Nanobody design against an actinomycete carrier domain-containing protein

The site on this carrier domain-containing protein from Actinomycetes posed a problem of mixed chemistry. Its largely helical surface set leucines, alanines and a valine among acidic and polar side chains, so a binder had to cover nonpolar patches without stranding the charged groups beside them. Every structure and binding outcome described here came from computation, not measurement.

Target sequence: MTHPDPAPRPELVALVRQAWAEVLDTDEDAVPLETGFFEAGGNSMLLVLLGDVLGDTAGTPLDPVELFQHSTVRAQAGLLAEVEQGAQPHA

Starting nanobody (VHH) sequence: QVQLVESGGGPVEAGGSLRLSCAASGRTRRLLAMAWFRQAPGKEREFLSVLRWLIDTISIADSVKGRFTMSRDPAKITVYLQMNGLKPEDTAVYYCAARRRLTPGDGEDPDDYDDWGQGTQVTVSS

A model of the two together, with the target as the first chain:
């Protein structure tokens, strides 16, 4: 059985998880991989902050709308994979 | 900007061992990787090893696998390169490098690294 989409590489998942832990002021081990940011205790102000934190590492600003639409750690790692390839995220 | 200070280089006889250290300071928040490279006279910089900080994973170049090992001190942002069974062809300037940004590669390209130490000379005599 093959995964329908490739999973983001572990380093990207770890990077996003660390950013969530910082923004949510919690231990990295407590950050869920498949739960949405708002369900995990986030809000609109924290989402903007998350975008700033991830954008600093990615070397380019991340659109909060993209982070809202791709709301889990794993989905946001997918966004970073696209940035890593030099592509702009598609709307 | 991450400031990197290498130490532990010097002359050594063939078959001997050296342990290099690299201490990182300055803007080390969200450090992604630290790596060792070397450059022999007249040659391009050669990748030796990389530690991916967030996932605690080390990769070592095939050319030195079994002789060189990389490690870290989790209490300090410091990495080490243990070099055993040294040969005259290991003579080079050894560089520590650090990266805080994403790159698409596997961390073996020197151009992927933002900050570099000044290097430490290792000279292996026969």
């Amino acid at each position: 059985m093959t995964h329908p989409d490739p999973a983001p590489r572990p380093e990207l998942v770890a990077l996003v998880r660390q950013a969530w832990a910082e923004v949510l002021d919690t231990d990295e081990d407590a950050v869920p991989l498949e739960t949405g940011f708002f369900e995990a205790g986030g809000n609109s102000m924290l989402l903007v902050l998350l975008g700033d934190v991830l954008g600093d590492t990615a070397g380019t600003p991340l659109d909060p709308v993209e982070l809202f639409q791709h709301s889990t750690v794993r989905a946001q790692a997918g966004l970073l994979a696209e940035v890593e390839q030099g592509a702009q995220p598609h709307a | 900007q991450v400031q990197l200070v290498e130490s532990g280089g010097g002359p050594v006889e063939a078959g001997g061992s050296l342990r290099l250290s690299c201490a990182a300071s300055g803007r080390t928040r969200r450090l992604l990787a630290m790596a060792w490279f070397r450059q022999a006279p007249g040659k391009e910089r050669e990748f030796l090893s990389v530690l991916r900080w967030l996932i605690d994973t080390i990769s070592i170049a095939d050319s030195v696998k079994g002789r060189f090992t990389m490690s870290r001190d989790p209490a300090k942002i410091t990495v080490y390169l243990q070099m055993n069974g040294l040969k005259p062809e290991d003579t080079a300037v050894y560089y520590c490098a650090a990266r805080r940004r994403l790159t698409p590669g596997d961390g073996e390209d020197p151009d992927d690294y933002d900050d570099w130490g000044q290097g430490t000379q290792v000279t292996v005599s026969s």

Residues were numbered sequentially along each chain, not by an antibody scheme. Each variant was built on and compared with the baseline, the best design up to that point. The starting nanobody, which had no reliably modelled position on the target, was the first baseline.

The variant p.Arg29Leu + p.Leu32Lys + p.Leu54Phe was evaluated for its effect on binding, and the prediction was unfavorable. It exchanged charged and nonpolar side chains in CDR1 and put an aromatic ring in CDR2. Neither design had a dependable pose, so no contact could explain the result.

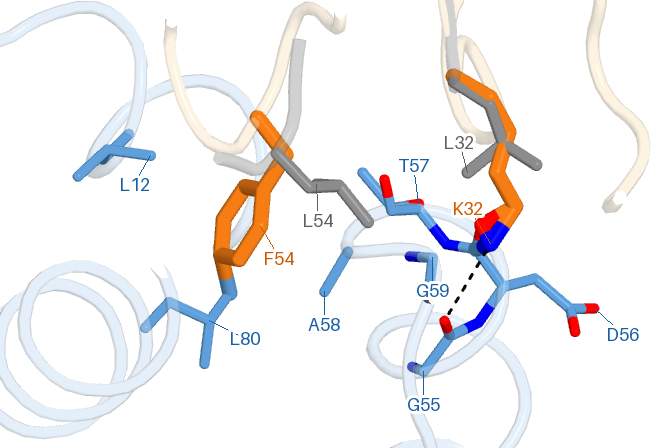
Binder p.Leu54Phe + p.Leu32Lys near target Leu12, Thr57 and Leu80, with the old binder overlaid on the new pose, old side chains gray, new ones orange and target residues blue. Each close-up shows one of several predicted models, with close polar atoms joined by dashes; only those that persist from model to model count as bonds in the text.

Applied to this binder, p.Leu32Val + p.Leu102Phe + p.Pro104Asp was predicted to be detrimental. It shortened a CDR1 side chain and gave CDR3 an aromatic ring and an acid. Placement stayed uncertain, and the three effects could not be separated.

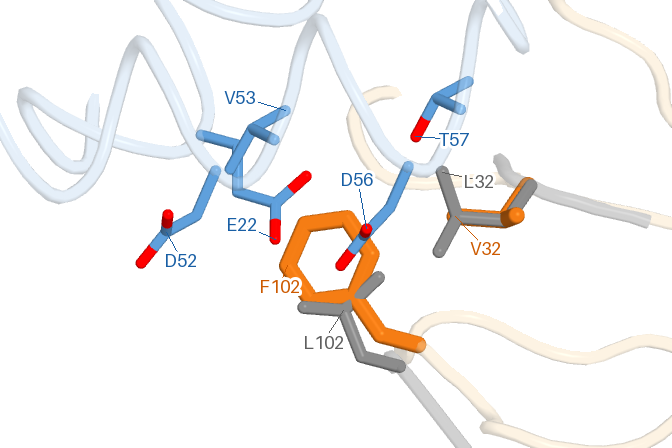
Binder p.Leu102Phe + p.Leu32Val near target Glu22, Val53 and Asp56, with the old binder overlaid on the new pose.

Variant p.Leu102Pro showed a loss in predicted affinity. Proline restricts the backbone and removes its amide hydrogen, but without a settled pose any such cost to CDR3 was conjecture.

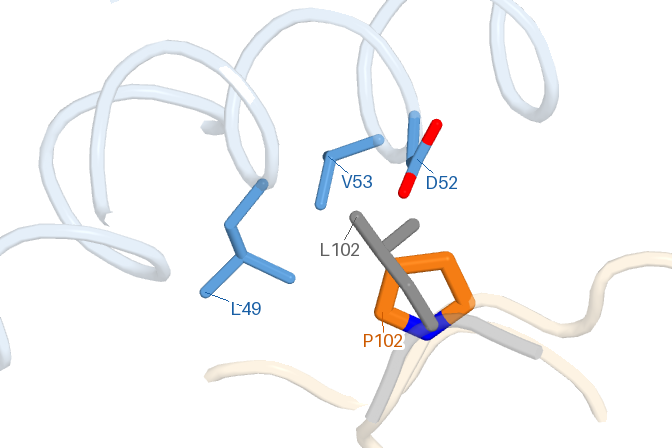
Binder p.Leu102Pro near target Leu49, Asp52 and Val53, with the old binder overlaid on the new pose.

For p.Leu32Arg + p.Arg99Phe + p.Thr103Arg, the computed call on binding was unfavorable. Extra positive charge in CDR1 and CDR3 might have suited an acidic target, yet no trustworthy interface emerged.

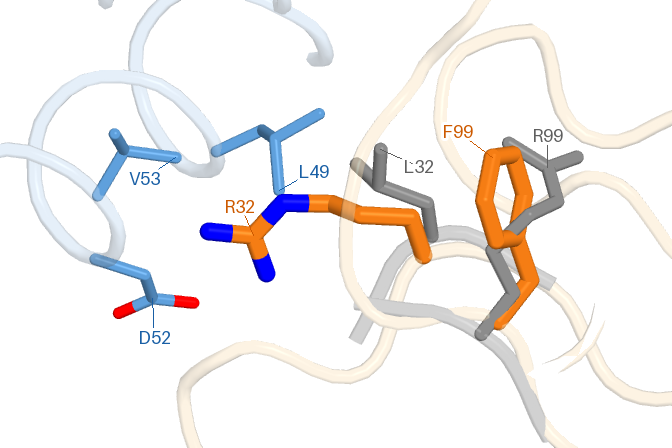
Binder p.Leu32Arg + p.Arg99Phe near target Leu49, Asp52 and Val53, with the old binder overlaid on the new pose.

On its own, p.Leu54Ile was predicted to hinder binding. It moved a branch point in CDR2 while keeping the side chain nonpolar, and the nanobody's position remained unresolved.

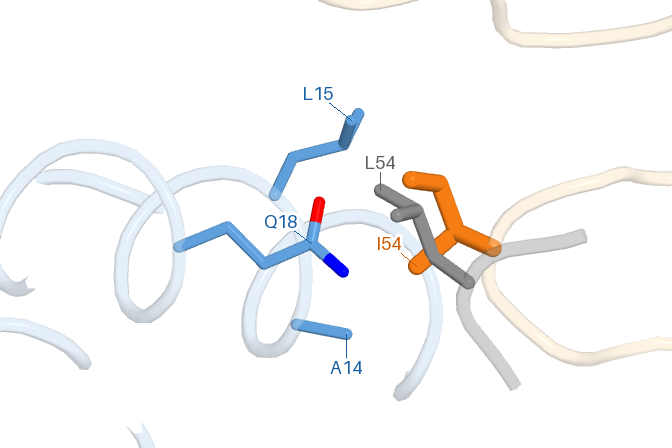
Binder p.Leu54Ile near target Ala14, Leu15 and Gln18.

Variant p.Leu32Phe + p.Leu54Tyr + p.Arg100His came out lower in modelled affinity. Each CDR received a ring, and CDR3 lost an arginine's charge. There were no credible contacts to compare.

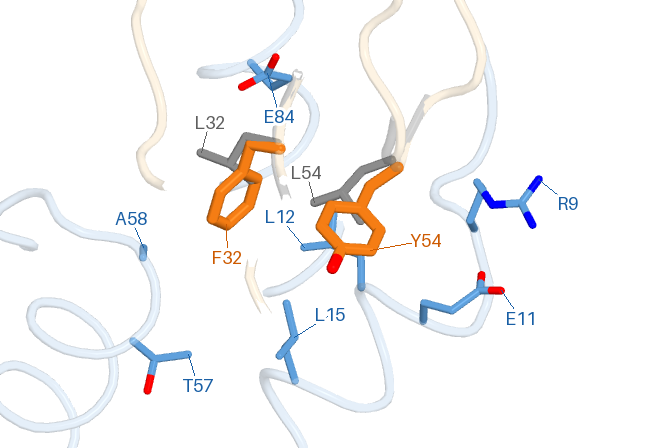
Binder p.Leu54Tyr + p.Leu32Phe near target Glu11, Leu12 and Leu15, with the old binder overlaid on the new pose.

When p.Ile55Phe + p.Ile58Thr + p.Arg99Leu was evaluated, the binding prediction was unfavorable. An aromatic ring and a hydroxyl in CDR2, with one charge fewer in CDR3, left the pose in doubt.

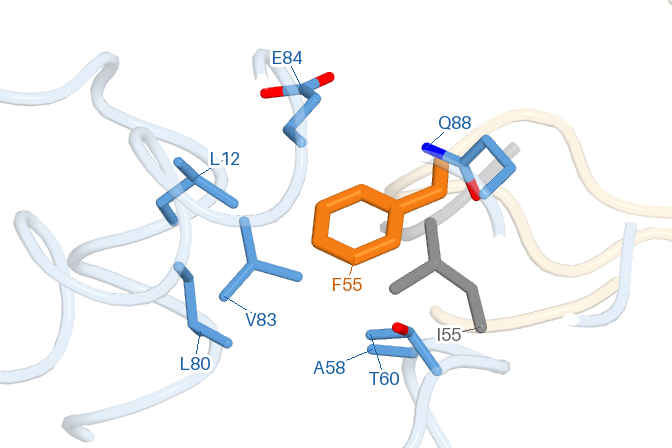
Binder p.Ile55Phe near target Leu12, Leu80 and Val83, with the old binder overlaid on the new pose.

The pair p.Leu102Asn + p.Pro104Ile was expected to be detrimental to binding. It made one CDR3 position polar and freed the backbone at another, again without a defined interface to interpret.

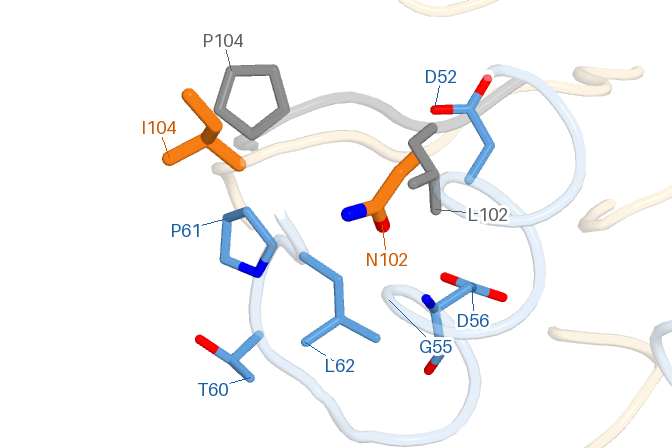
Binder p.Leu102Asn + p.Pro104Ile near target Asp52, Asp56 and Pro61, with the old binder overlaid on the new pose.

Variant p.Leu102Tyr gave a drop in computed affinity. Tyrosine offered CDR3 a broader surface and a hydroxyl, but no partner for either could be assigned with confidence.

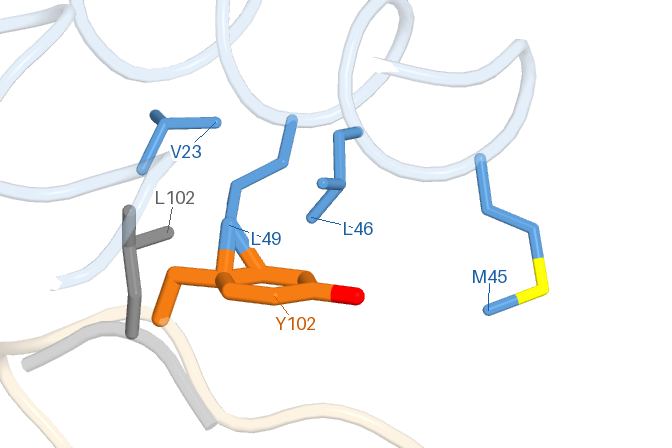
Binder p.Leu102Tyr near target Val23, Met45 and Leu49, with the old binder overlaid on the new pose.

The predicted effect of p.Arg99Trp + p.Pro104Lys on binding was unfavorable. It added bulk to CDR3 and shifted a positive charge along the loop, and the pose stayed uncertain. Like the variants before it, it was not carried forward.

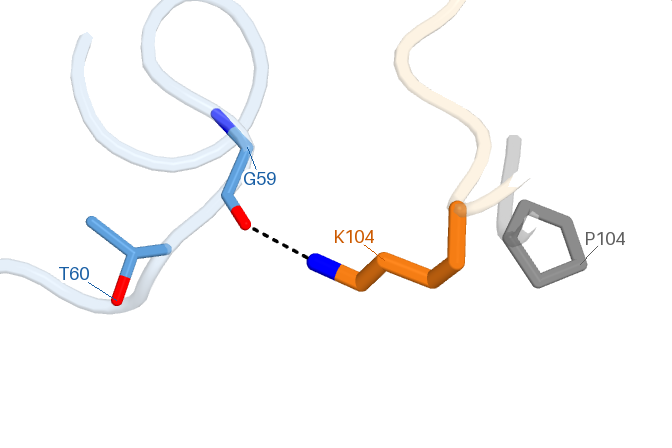
Binder p.Pro104Lys near target Gly59 and Thr60, with the old binder overlaid on the new pose.

Applied to the starting nanobody, p.Arg29Lys + p.Leu54Gln was predicted to be strongly beneficial for binding. A well-defined pose appeared. Binder Gln54 in CDR2 lay against target Glu11 and Leu15 and hydrogen-bonded to target Gln18, while binder Lys29 in CDR1 only grazed target Glu22.

Glutamine plausibly suited this spot because its methylenes could cover nonpolar surface while its amide met a polar partner. Leucine, isoleucine and phenylalanine lack such a group, and tyrosine holds its hydroxyl farther out on a rigid ring. Neither replacement was tested alone, however, and both entered the new baseline.

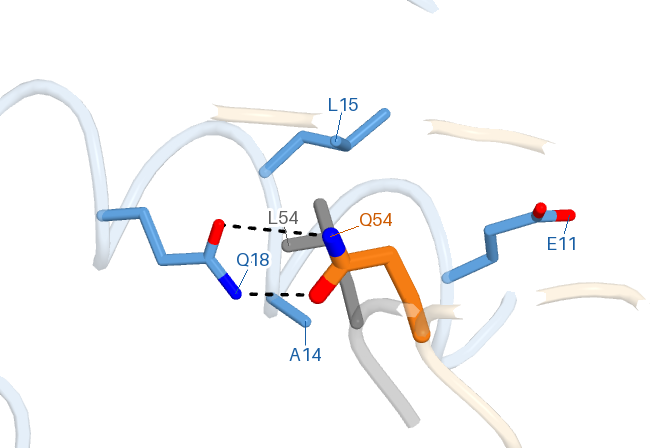
Binder p.Leu54Gln near target Glu11, Ala14, Leu15 and Gln18.

Variant p.Arg30Val showed a large loss in predicted affinity. In CDR1, binder Arg30 had rested against target Leu15, Ala19 and Val53, formed a salt bridge with target Glu22 and hydrogen-bonded to target Thr57. With valine, the whole pose became unreliable. Arginine's long stem and charged tip apparently served both sides of the site's chemistry, whereas valine had neither the reach nor the charge. Arg30 was retained.

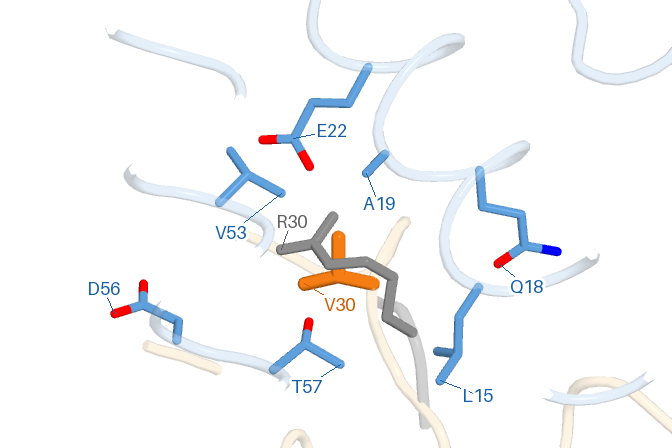
Binder p.Arg30Val near target Leu15, Ala19, Glu22, Val53 and Thr57.

The combination p.Ile58Thr + p.Arg99Gln + p.Leu102Ile was evaluated, and the binding prediction was favorable. Binder positions 58 in CDR2 and 99 in CDR3 made no consistent target contact before or after. In CDR3, binder Ile102 kept the leucine's backbone-to-backbone hydrogen bond with target Thr57 and its packing against target Thr57 and Leu80. It gave up target Leu12 and reached target Val83 and Glu84.

Elsewhere, binder Gln54 gained contact with target Ala14, binder Arg30 lost its hydrogen bond to target Thr57, and binder Leu32 left target Glu11. Isoleucine's shape may have fitted the nonpolar patch better, but the gain belonged to all three replacements, which joined the baseline together.

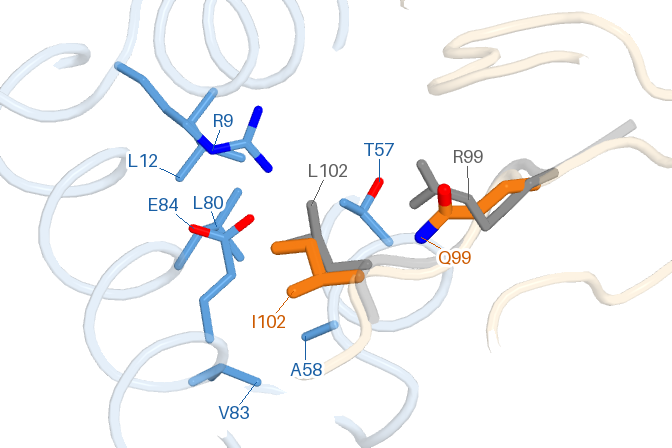
Binder p.Leu102Ile + p.Arg99Gln with target Leu12, Thr57, Leu80, Val83 and Glu84.

In this background, p.Gly105Glu was predicted to be detrimental to binding. Neither residue at this CDR3 position held a lasting target contact, so contacts did not explain the loss. The loop may have needed glycine's flexibility, or the added acid may have been unwelcome near an acidic surface.

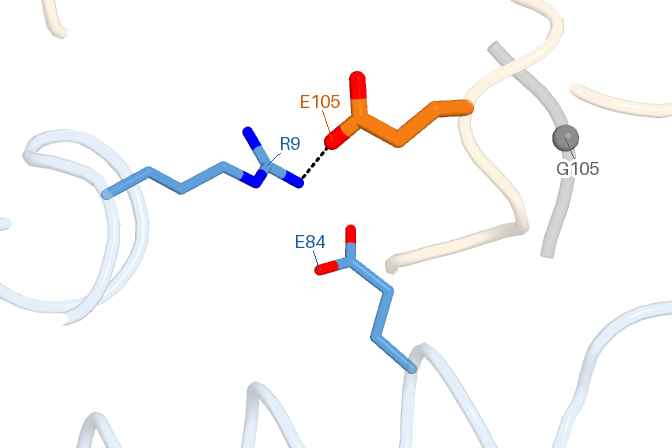
Binder p.Gly105Glu with target Arg9 and Glu84.

Variant p.Leu31Phe + p.Gly105Gln lowered the modelled affinity. In CDR1, binder Phe31 merely brushed target Leu15, as the leucine had, and binder Gln105 found no regular partner. The contacts again offered no explanation. Since both an acidic and a neutral replacement of Gly105 accompanied losses, backbone freedom seemed the simpler inference, though Phe31 could have contributed. The baseline stood.

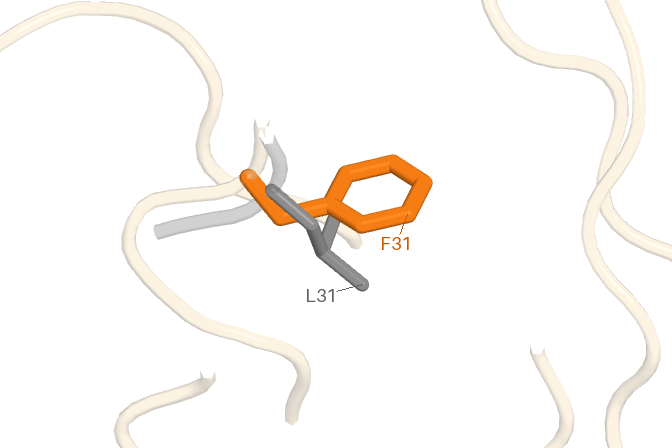
Binder p.Leu31Phe, with no target residue close enough to be drawn.

For p.Arg101Phe + p.Ile102Leu + p.Pro104Arg, all in CDR3, the computed call on binding was strongly unfavorable. Binder position 101 shifted from target Gly59 to Asp56, setting a nonpolar ring beside a carboxylate. Binder Leu102 kept the backbone hydrogen bond to target Thr57 but lost target Val83. Binder Arg104 touched target Gln85, where proline had met target Ala87 and Gln88.

In CDR2, binder Ile55 gained target Pro10 and binder Gln54 lost target Ala14. Removing both a charge and the proline's rigidity may have reseated CDR3, but no single replacement could be blamed, and none was kept.

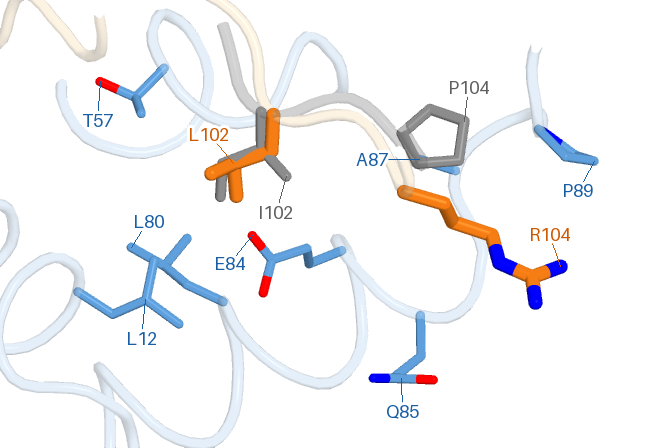
Binder p.Ile102Leu + p.Pro104Arg near target Thr57, Leu80, Glu84 and Gln85.

Applied alone, p.Leu32Val was predicted to be strongly beneficial for binding, and it entered the baseline. In CDR1, binder Leu32 had pressed against target Leu15, which the valine scarcely reached. The gains lay elsewhere: binder Lys29 settled against target Glu22, binder Arg30 recovered its hydrogen bond to target Thr57, and binder Thr103 gained a backbone hydrogen bond to target Glu84.

The smaller side chain probably let the neighboring loops seat more closely. That reading fitted the losses of variants carrying the larger lysine, arginine or phenylalanine here. Valine had also appeared in a losing variant, but alongside two CDR3 replacements and before a pose was established, so its benefit seemed to depend on context.

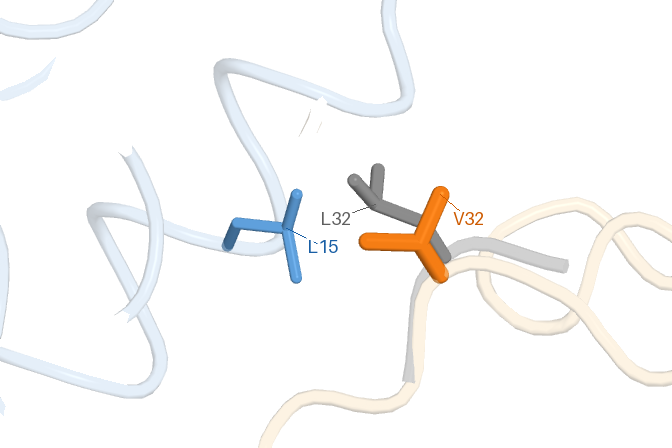
Binder p.Leu32Val near target Leu15.

The best design overall carried p.Arg29Lys + p.Leu32Val + p.Leu54Gln + p.Ile58Thr + p.Arg99Gln + p.Leu102Ile. It had a confidently modelled interface and was predicted to bind far better than the starting nanobody.

Final sequence: QVQLVESGGGPVEAGGSLRLSCAASGRTKRLVAMAWFRQAPGKEREFLSVLRWQIDTTSIADSVKGRFTMSRDPAKITVYLQMNGLKPEDTAVYYCAAQRRITPGDGEDPDDYDDWGQGTQVTVSS

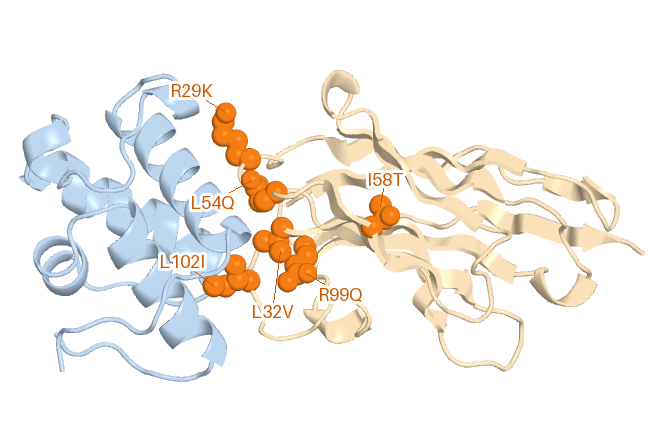
The whole final complex, with the target pale blue, the binder pale orange and side chains that differ from the start as orange spheres.

Against this target, the predictions favored long side chains with polar tips where nonpolar and polar surface met. Binder Arg30 had the clearest support, spanning target Leu15, Ala19 and Val53 while bonding to target Glu22, Asp56 and Thr57. Binder Gln54 similarly covered target Ala14 and Leu15 and bonded to target Gln18. Binder Arg27 and Arg100 formed salt bridges with target Asp56, and binder Arg52 formed one with target Glu11, despite lying near the like charge of target Arg9. None of those three was tested alone.

In CDR3, the predictions favored a branched aliphatic residue at binder position 102, where isoleucine ended up against target Leu12, Thr57, Ala58, Leu80 and Glu84, with backbone hydrogen bonds from positions 102 and 103. They also favored a small valine at binder position 32 and keeping Gly105 and, less certainly, Arg101 and Pro104. They argued against a short nonpolar residue at position 30 and against adding aromatic bulk to the loops, which appeared only in losing variants, although usually alongside other replacements.